A phenylalanine sits on a helix of the target, the hydrogenase maturation factor HypA from Akkermansia, with small alanines beside it and the chain's opening methionine nearby. A 66-residue helical minibinder is modelled against this patch. All structures and binding outcomes here are computed predictions, and none has been measured.

Target sequence: MHEAGIIAGALDMARDMALRGGGSRITRLVLRIGSLSSVVPESLRFAFAALAPGTIAEGAELDIDYIEAECHCTACNAPFPFSGNGYLCPRCGEASLTLVKGRELDLKTLEWI

Starting binder, the first baseline: SEIEKRVNAELSKMSPEEQIAYLNRLLDEALENDDDEMLGIIYLGFQPFPEALEEMKAIYRAKLAQ

This is the structural model for those sequences.
Amino acid sequence: MHEAGIIAGALDMARDMALRGGGSRITRLVLRIGSLSSVVPESLRFAFAALAPGTIAEGAELDIDYIEAECHCTACNAPFPFSGNGYLCPRCGEASLTLVKGRELDLKTLEWI
Amino acid sequence: SEIEKRVNAELSKMSPEEQIAYLNRLLDEALENDDDEMLGIIYLGFQPFPEALEEMKAIYRAKLAQ
């Protein structure tokens, strides 16, 4: 039910922004979701499909900008993907806990009319 | 995911009526256990069945109202 709370919050924020902008109907939302956010994209899509009807966002398009987590390897001075249990650089084997992206959870874009 | 692959493998062996029954059984479990990953898988599985999908949405909304 975590995704239901995220969608409800996003819908509330989007409604407020659209109404302040003089809009009457939301047409598209883009949510930015990091791979380490513990958010399941398809469950989020379901929550939106279930909760958007009857709101200013009814019929709106939900897009998810899914951001794969990346670490920075100091030894190689280069990024590498964080994959499952691994924070080990695939080029040199050194461990890195320097996360450069992957924890995003926010409303990136809102479109209304 | 390994769970998604297992569910899809089971679905491929079933008639439409069997798929709906199986997905509804999974839905009961997913809602009881707050299993968001399974909810996403069930949502995809119900895509060929619009009436069952609307029922899934209604059940979900009812649970949120509790």
């Amino acid at each position: 039910m975590h995704e239901a709370g995220i969608i409800a919050g996003a819908l509330d924020m989007a409604r407020d922004m659209a109404l302040r902008g003089g809009g009457s109907r939301i047409t598209r939302l883009v949510l930015r979701i990091g791979s380490l956010s513990s958010v399941v994209p398809e469950s989020l899509r379901f929550a939106f499909a279930a909760l958007a009807p009857g709101t200013i966002a009814e019929g709106a398009e939900l897009d998810i900008d899914y951001i794969e987590a990346e670490c920075h390897c100091t030894a190689c001075n280069a990024p590498f993907p964080f994959s499952g249990n691994g924070y080990l650089c695939p080029r040199c084997g050194e461990a890195s806990l320097t996360l450069v992206k992957g924890r995003e959870l926010d409303l990136k874009t809102l479109e209304w009319i | 995911s390994e769970i998604e692959k297992r569910v899809n493998a089971e679905l491929s062996k079933m008639s439409p009526e069997e798929q709906i029954a199986y997905l509804n059984r999974l839905l009961d479990e997913a809602l009881e256990n707050d299993d968001d990953e399974m909810l996403g898988i069930i949502y995809l599985g119900f895509q060929p069945f619009p009436e069952a999908l609307e029922e899934m949405k209604a059940i979900y909304r009812a649970k949120l109202a509790q």

## Three changes on helix 3

What does D36H+Y43S+L44E do, given that D36 meets target E3 and S43, Y43 lies against target R45, F46 and A49, and L44 touches target E42?

The mutant greatly underperforms the baseline in silico. It has no reliable docked position, and the three effects cannot be separated.

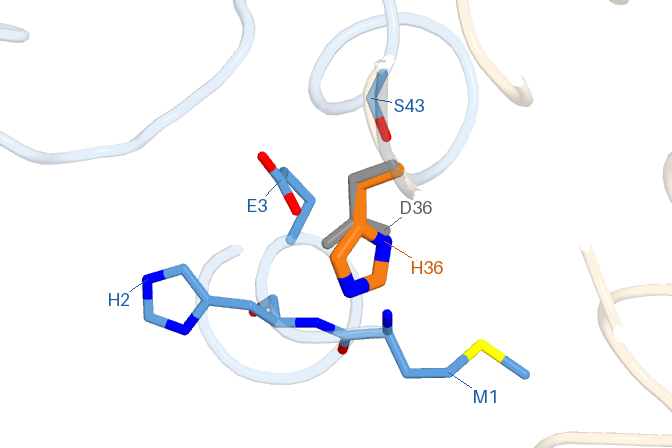
D36H laid onto the baseline pose, with the old side chain gray, the new one orange, and target M1, H2, E3 and S43 blue. Here and below, any dashes link polar atoms that lie close in one sampled model; the description keeps to bonds found in a majority of the models.

## Position 46

The binder's own F46 makes no lasting target contact, so does F46M matter?

It outperforms in silico and becomes the baseline. Methionine also has no stable contact, so the interface does not explain the gain.

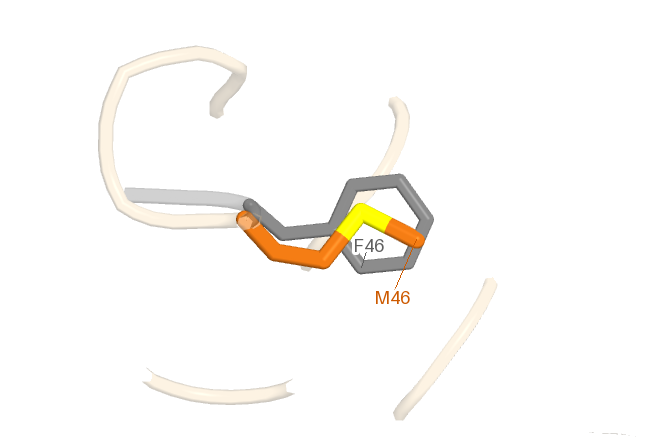
Binder F46M, with no target residue close enough to draw.

## Position 56

How does M56Y fare where helix 4's methionine rests on target F46?

It underperforms badly in silico. No dependable pose emerges, perhaps because a flexible chain fits against the target's ring where a rigid, bulkier tyrosine cannot.

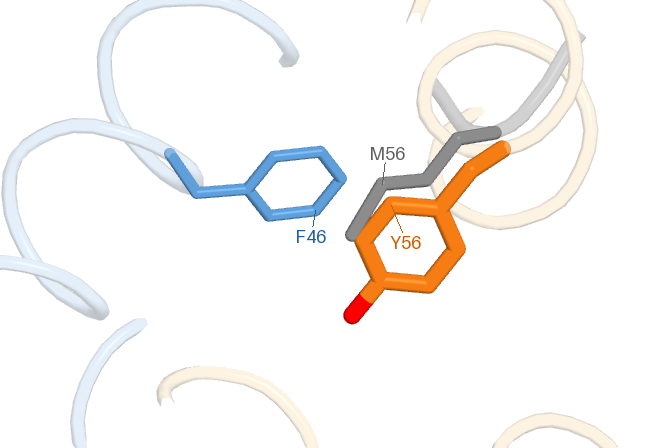
M56Y beside target F46.

## Position 61

R61 on helix 4 hydrogen-bonds to the backbone of target A50. What follows from R61Y?

In silico, the mutant underperforms by a wide margin. Its placement is uncertain, and tyrosine probably cannot reproduce the reach and angle of arginine's hydrogen bond.

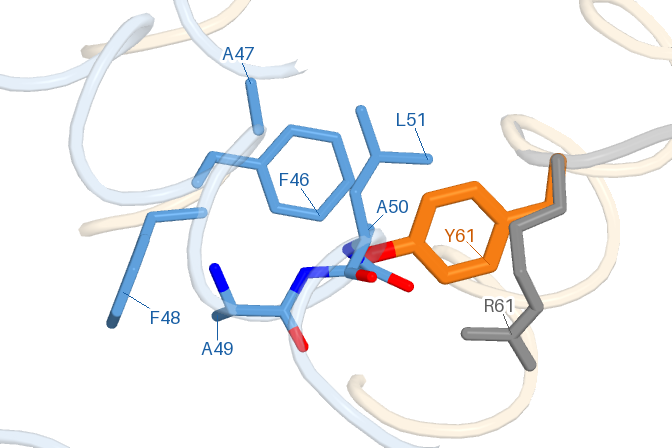
R61Y laid onto the baseline pose, near target residues F46 through L51.

## Position 34

What happens with D34E, in a loop where aspartate hydrogen-bonds to the backbone of target M1?

This mutant outperforms in silico and is carried forward. Glutamate keeps the bond and also packs against M1, plausibly through its extra methylene. Binder L27 now meets target F46, while D36 gains hydrogen bonds to target S43 and the H2 backbone.

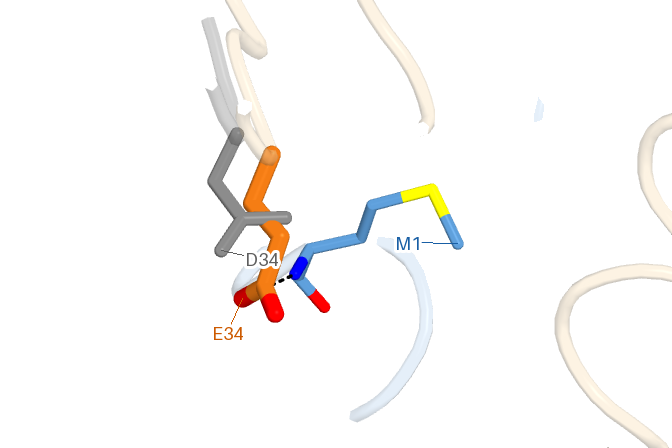
D34E beside target M1.

## Position 44

Binder L44 leans on target E42, so what does L44S do?

It outperforms in silico and joins the baseline. Serine only grazes E42, suggesting that a small polar group suits this acidic neighbour better than a greasy one.

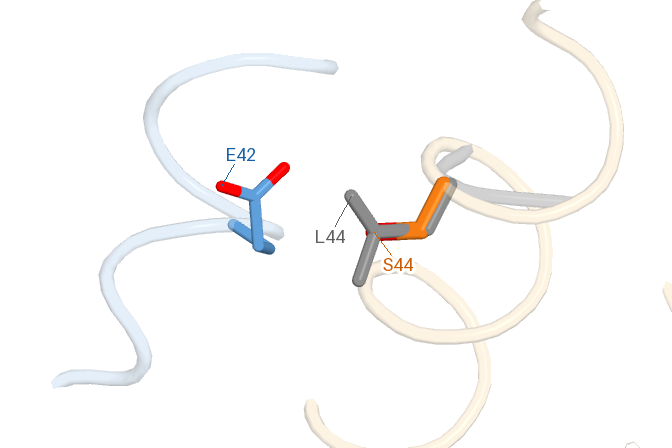
L44S beside target E42.

## Position 60

From helix 4, Y60 spans target M1, A4, F46, A47 and A50. How does Y60I compare?

The mutant underperforms severely in silico, with no trustworthy pose. Short, branched isoleucine probably cannot cover the broad nonpolar surface that the ring does.

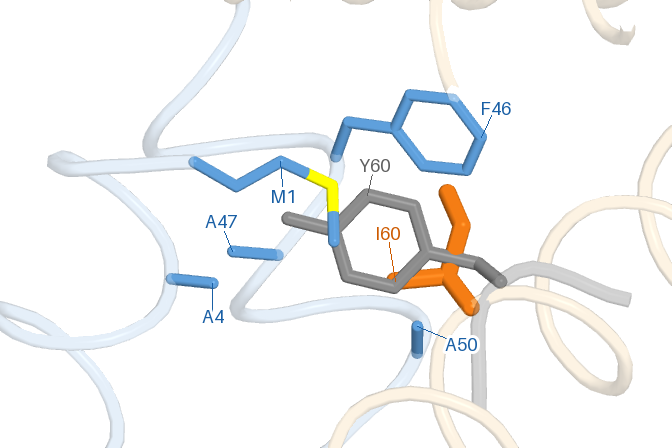
Y60I laid onto the baseline pose, among target M1, A4, F46, A47 and A50.

## Position 39

What comes of L39Y, where helix 3's leucine touches both target M1 and F46?

It greatly underperforms in silico. The binder no longer docks convincingly, possibly because tyrosine is too large and polar for the space between these hydrophobic side chains.

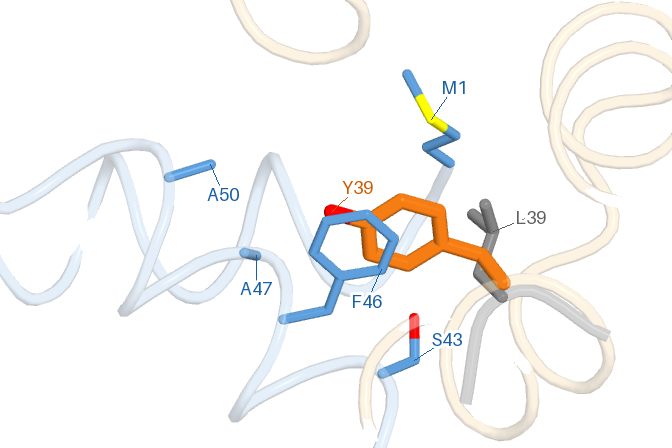
L39Y laid onto the baseline pose, near target M1, S43, F46, A47 and A50.

## Position 31

L31 on helix 2 sits against target M1. What does L31F bring?

The mutant underperforms in silico. Phenylalanine still touches M1, but binder E34 stops packing there, so the larger ring may disturb its neighbour's fit.

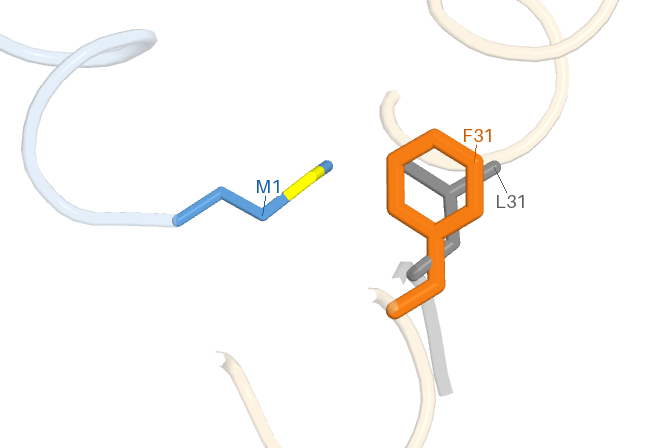
L31F beside target M1.

## Position 40

How does G40K fare where helix 3's glycine just brushes target E42 and S43?

In silico it underperforms heavily and finds no reliable pose. Although lysine could in principle pair with E42, the helix probably passes too close to the target for a long side chain.

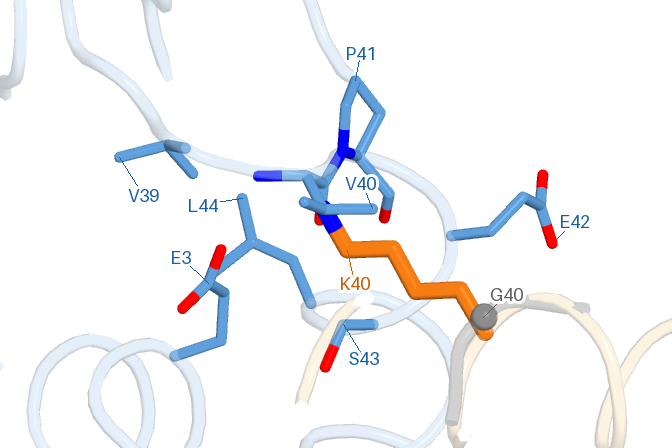
G40K laid onto the baseline pose, near target E3, V40, E42 and S43.

## Position 43

What does Y43D do on its own, replacing the ring that lies against target R45, F46 and A49?

The mutant underperforms by a large margin in silico. Its docking is uncertain, and any attraction between aspartate and R45 seems a poor substitute for aromatic packing.

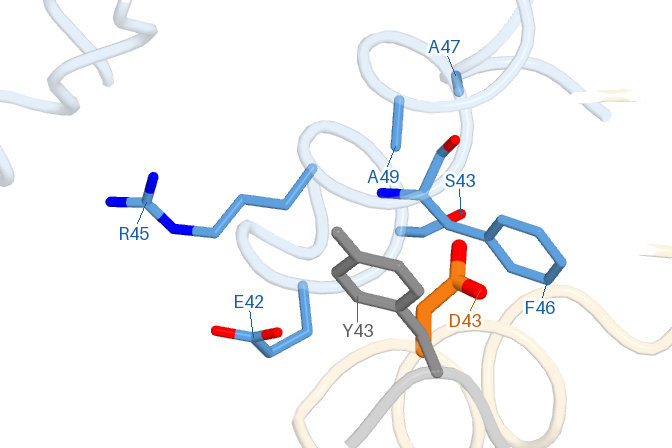
Y43D laid onto the baseline pose, near target E42, R45, F46 and A49.

## Position 34 again

E34 both packs against target M1 and hydrogen-bonds to its backbone. What about E34F?

It underperforms sharply in silico. The ring still contacts M1 but cannot make the hydrogen bond, and this loop appears to prefer an acidic residue to a bulky hydrophobe.

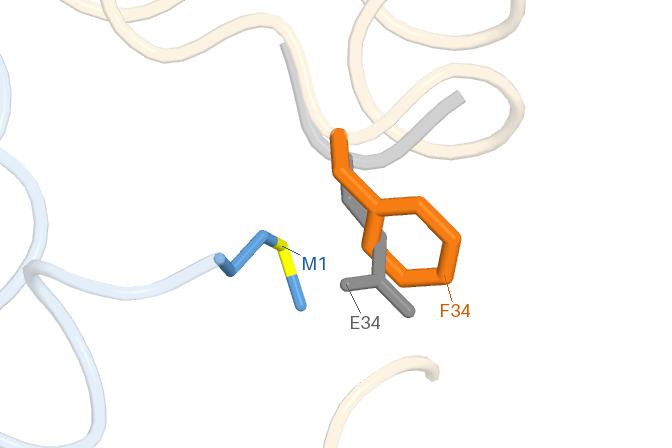
E34F beside target M1.

## Position 36

D36 touches target M1, E3 and S43, hydrogen-bonding to S43 and the H2 backbone. What is the effect of D36G?

The mutant roughly matches the baseline in silico, and D36 stays. Glycine only skims target E3, V40 and S43. Relief from charge repulsion with E3 may offset the lost bonds.

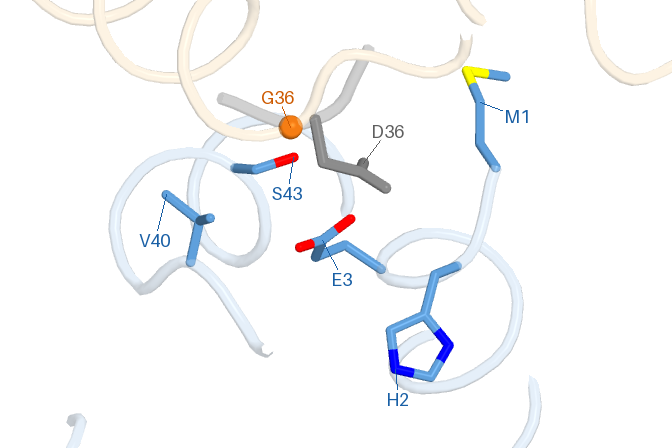
D36G near target M1, H2, E3, V40 and S43.

## Positions 5, 34 and 57

How does K5E+E34D+K57A fare, when K5 has no lasting target contact, E34 engages target M1, and K57 lies on target A49 and A50?

The combination outperforms in silico and becomes the baseline. D34 touches M1 without the hydrogen bond, and A57 keeps only A49. Binder L39, Y43 and Y60 lose contact with target M1, A49 and A4, respectively. These losses do not explain the gain, and no single change can take the credit.

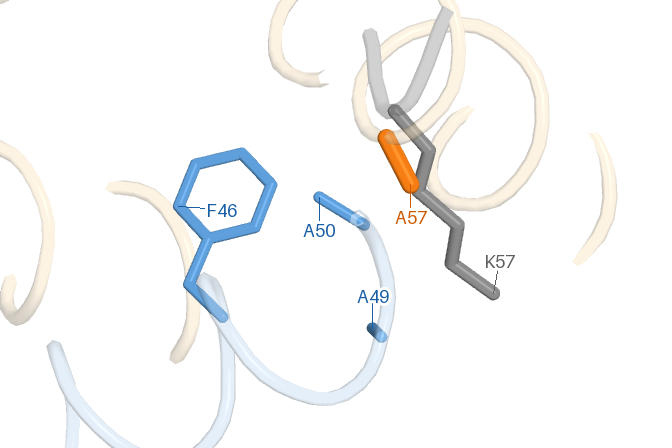
K57A near target F46, A49 and A50.

## Position 53

On helix 4, L53 lightly touches target F46. What does L53M do?

This mutant underperforms in silico. Methionine makes no consistent contact, and binder L31 and Y60 both lose target M1, which suggests a shift in how the helices sit.

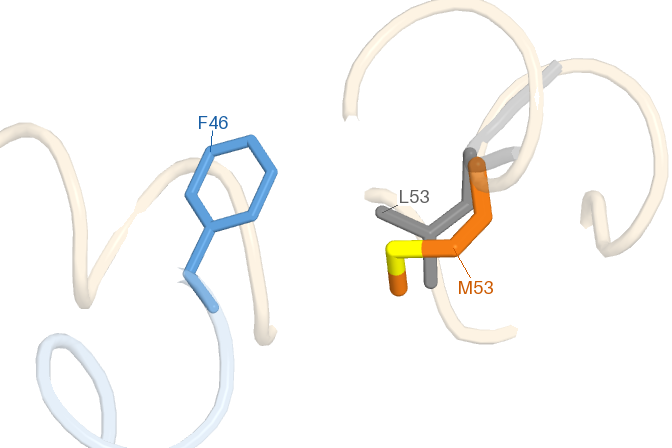
L53M beside target F46.

## Positions 31, 57 and 61

L31 meets target M1, A57 meets target A49, and R61 rests on target A50 while hydrogen-bonding to the A50 and P53 backbones. What follows from L31I+A57R+R61M?

In silico, the mutant greatly underperforms and has no credible pose. Methionine cannot supply arginine's hydrogen bonds, a possible cause consistent with R61Y, though either other change could contribute.

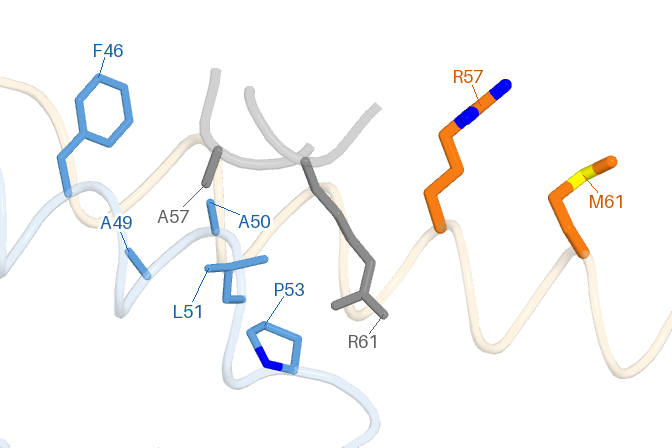
A57R+R61M laid onto the baseline pose, near target F46, A49, A50, L51 and P53.

## What the target wants

The best design is the start with K5E+L44S+F46M+K57A, position 34 having returned to aspartate. It far outperforms the start in silico, and its interface is predicted with confidence.

Final binder: SEIEERVNAELSKMSPEEQIAYLNRLLDEALENDDDEMLGIIYSGMQPFPEALEEMAAIYRAKLAQ

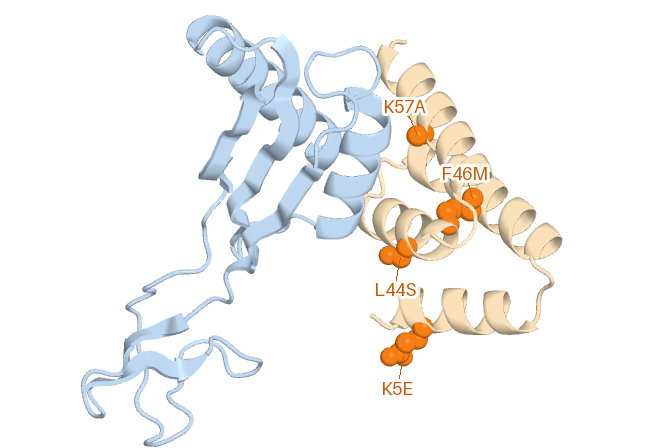
The final complex, with the target pale blue, the binder pale orange, and side chains that differ from the start as orange spheres.

The predictions favor a closely fitted hydrophobic surround for target F46, built from binder L27, L39, Y43, M56 and Y60. Tyrosine suits positions 43 and 60, whereas leucine at 39 and methionine at 56 do far better than tyrosine. Binder L31, D34 and Y60 meet target M1, and L64 covers target A4 and L51, although L27 and L64 are never varied.

Around this core, the predictions favor arginine at binder position 61 to reach the target backbone, an acidic residue at 34, serine at 44, glycine at 40 and leucine at 53. Methionine at 46 helps for reasons the contacts do not show. Position 36 accepts aspartate or glycine, while E5 and A57 are supported only as part of a combination.

For predicted binding, avoid aromatic rings at binder positions 31, 34, 39, 56 and 61, a long side chain at 40, and smaller replacements for the tyrosines at 43 and 60.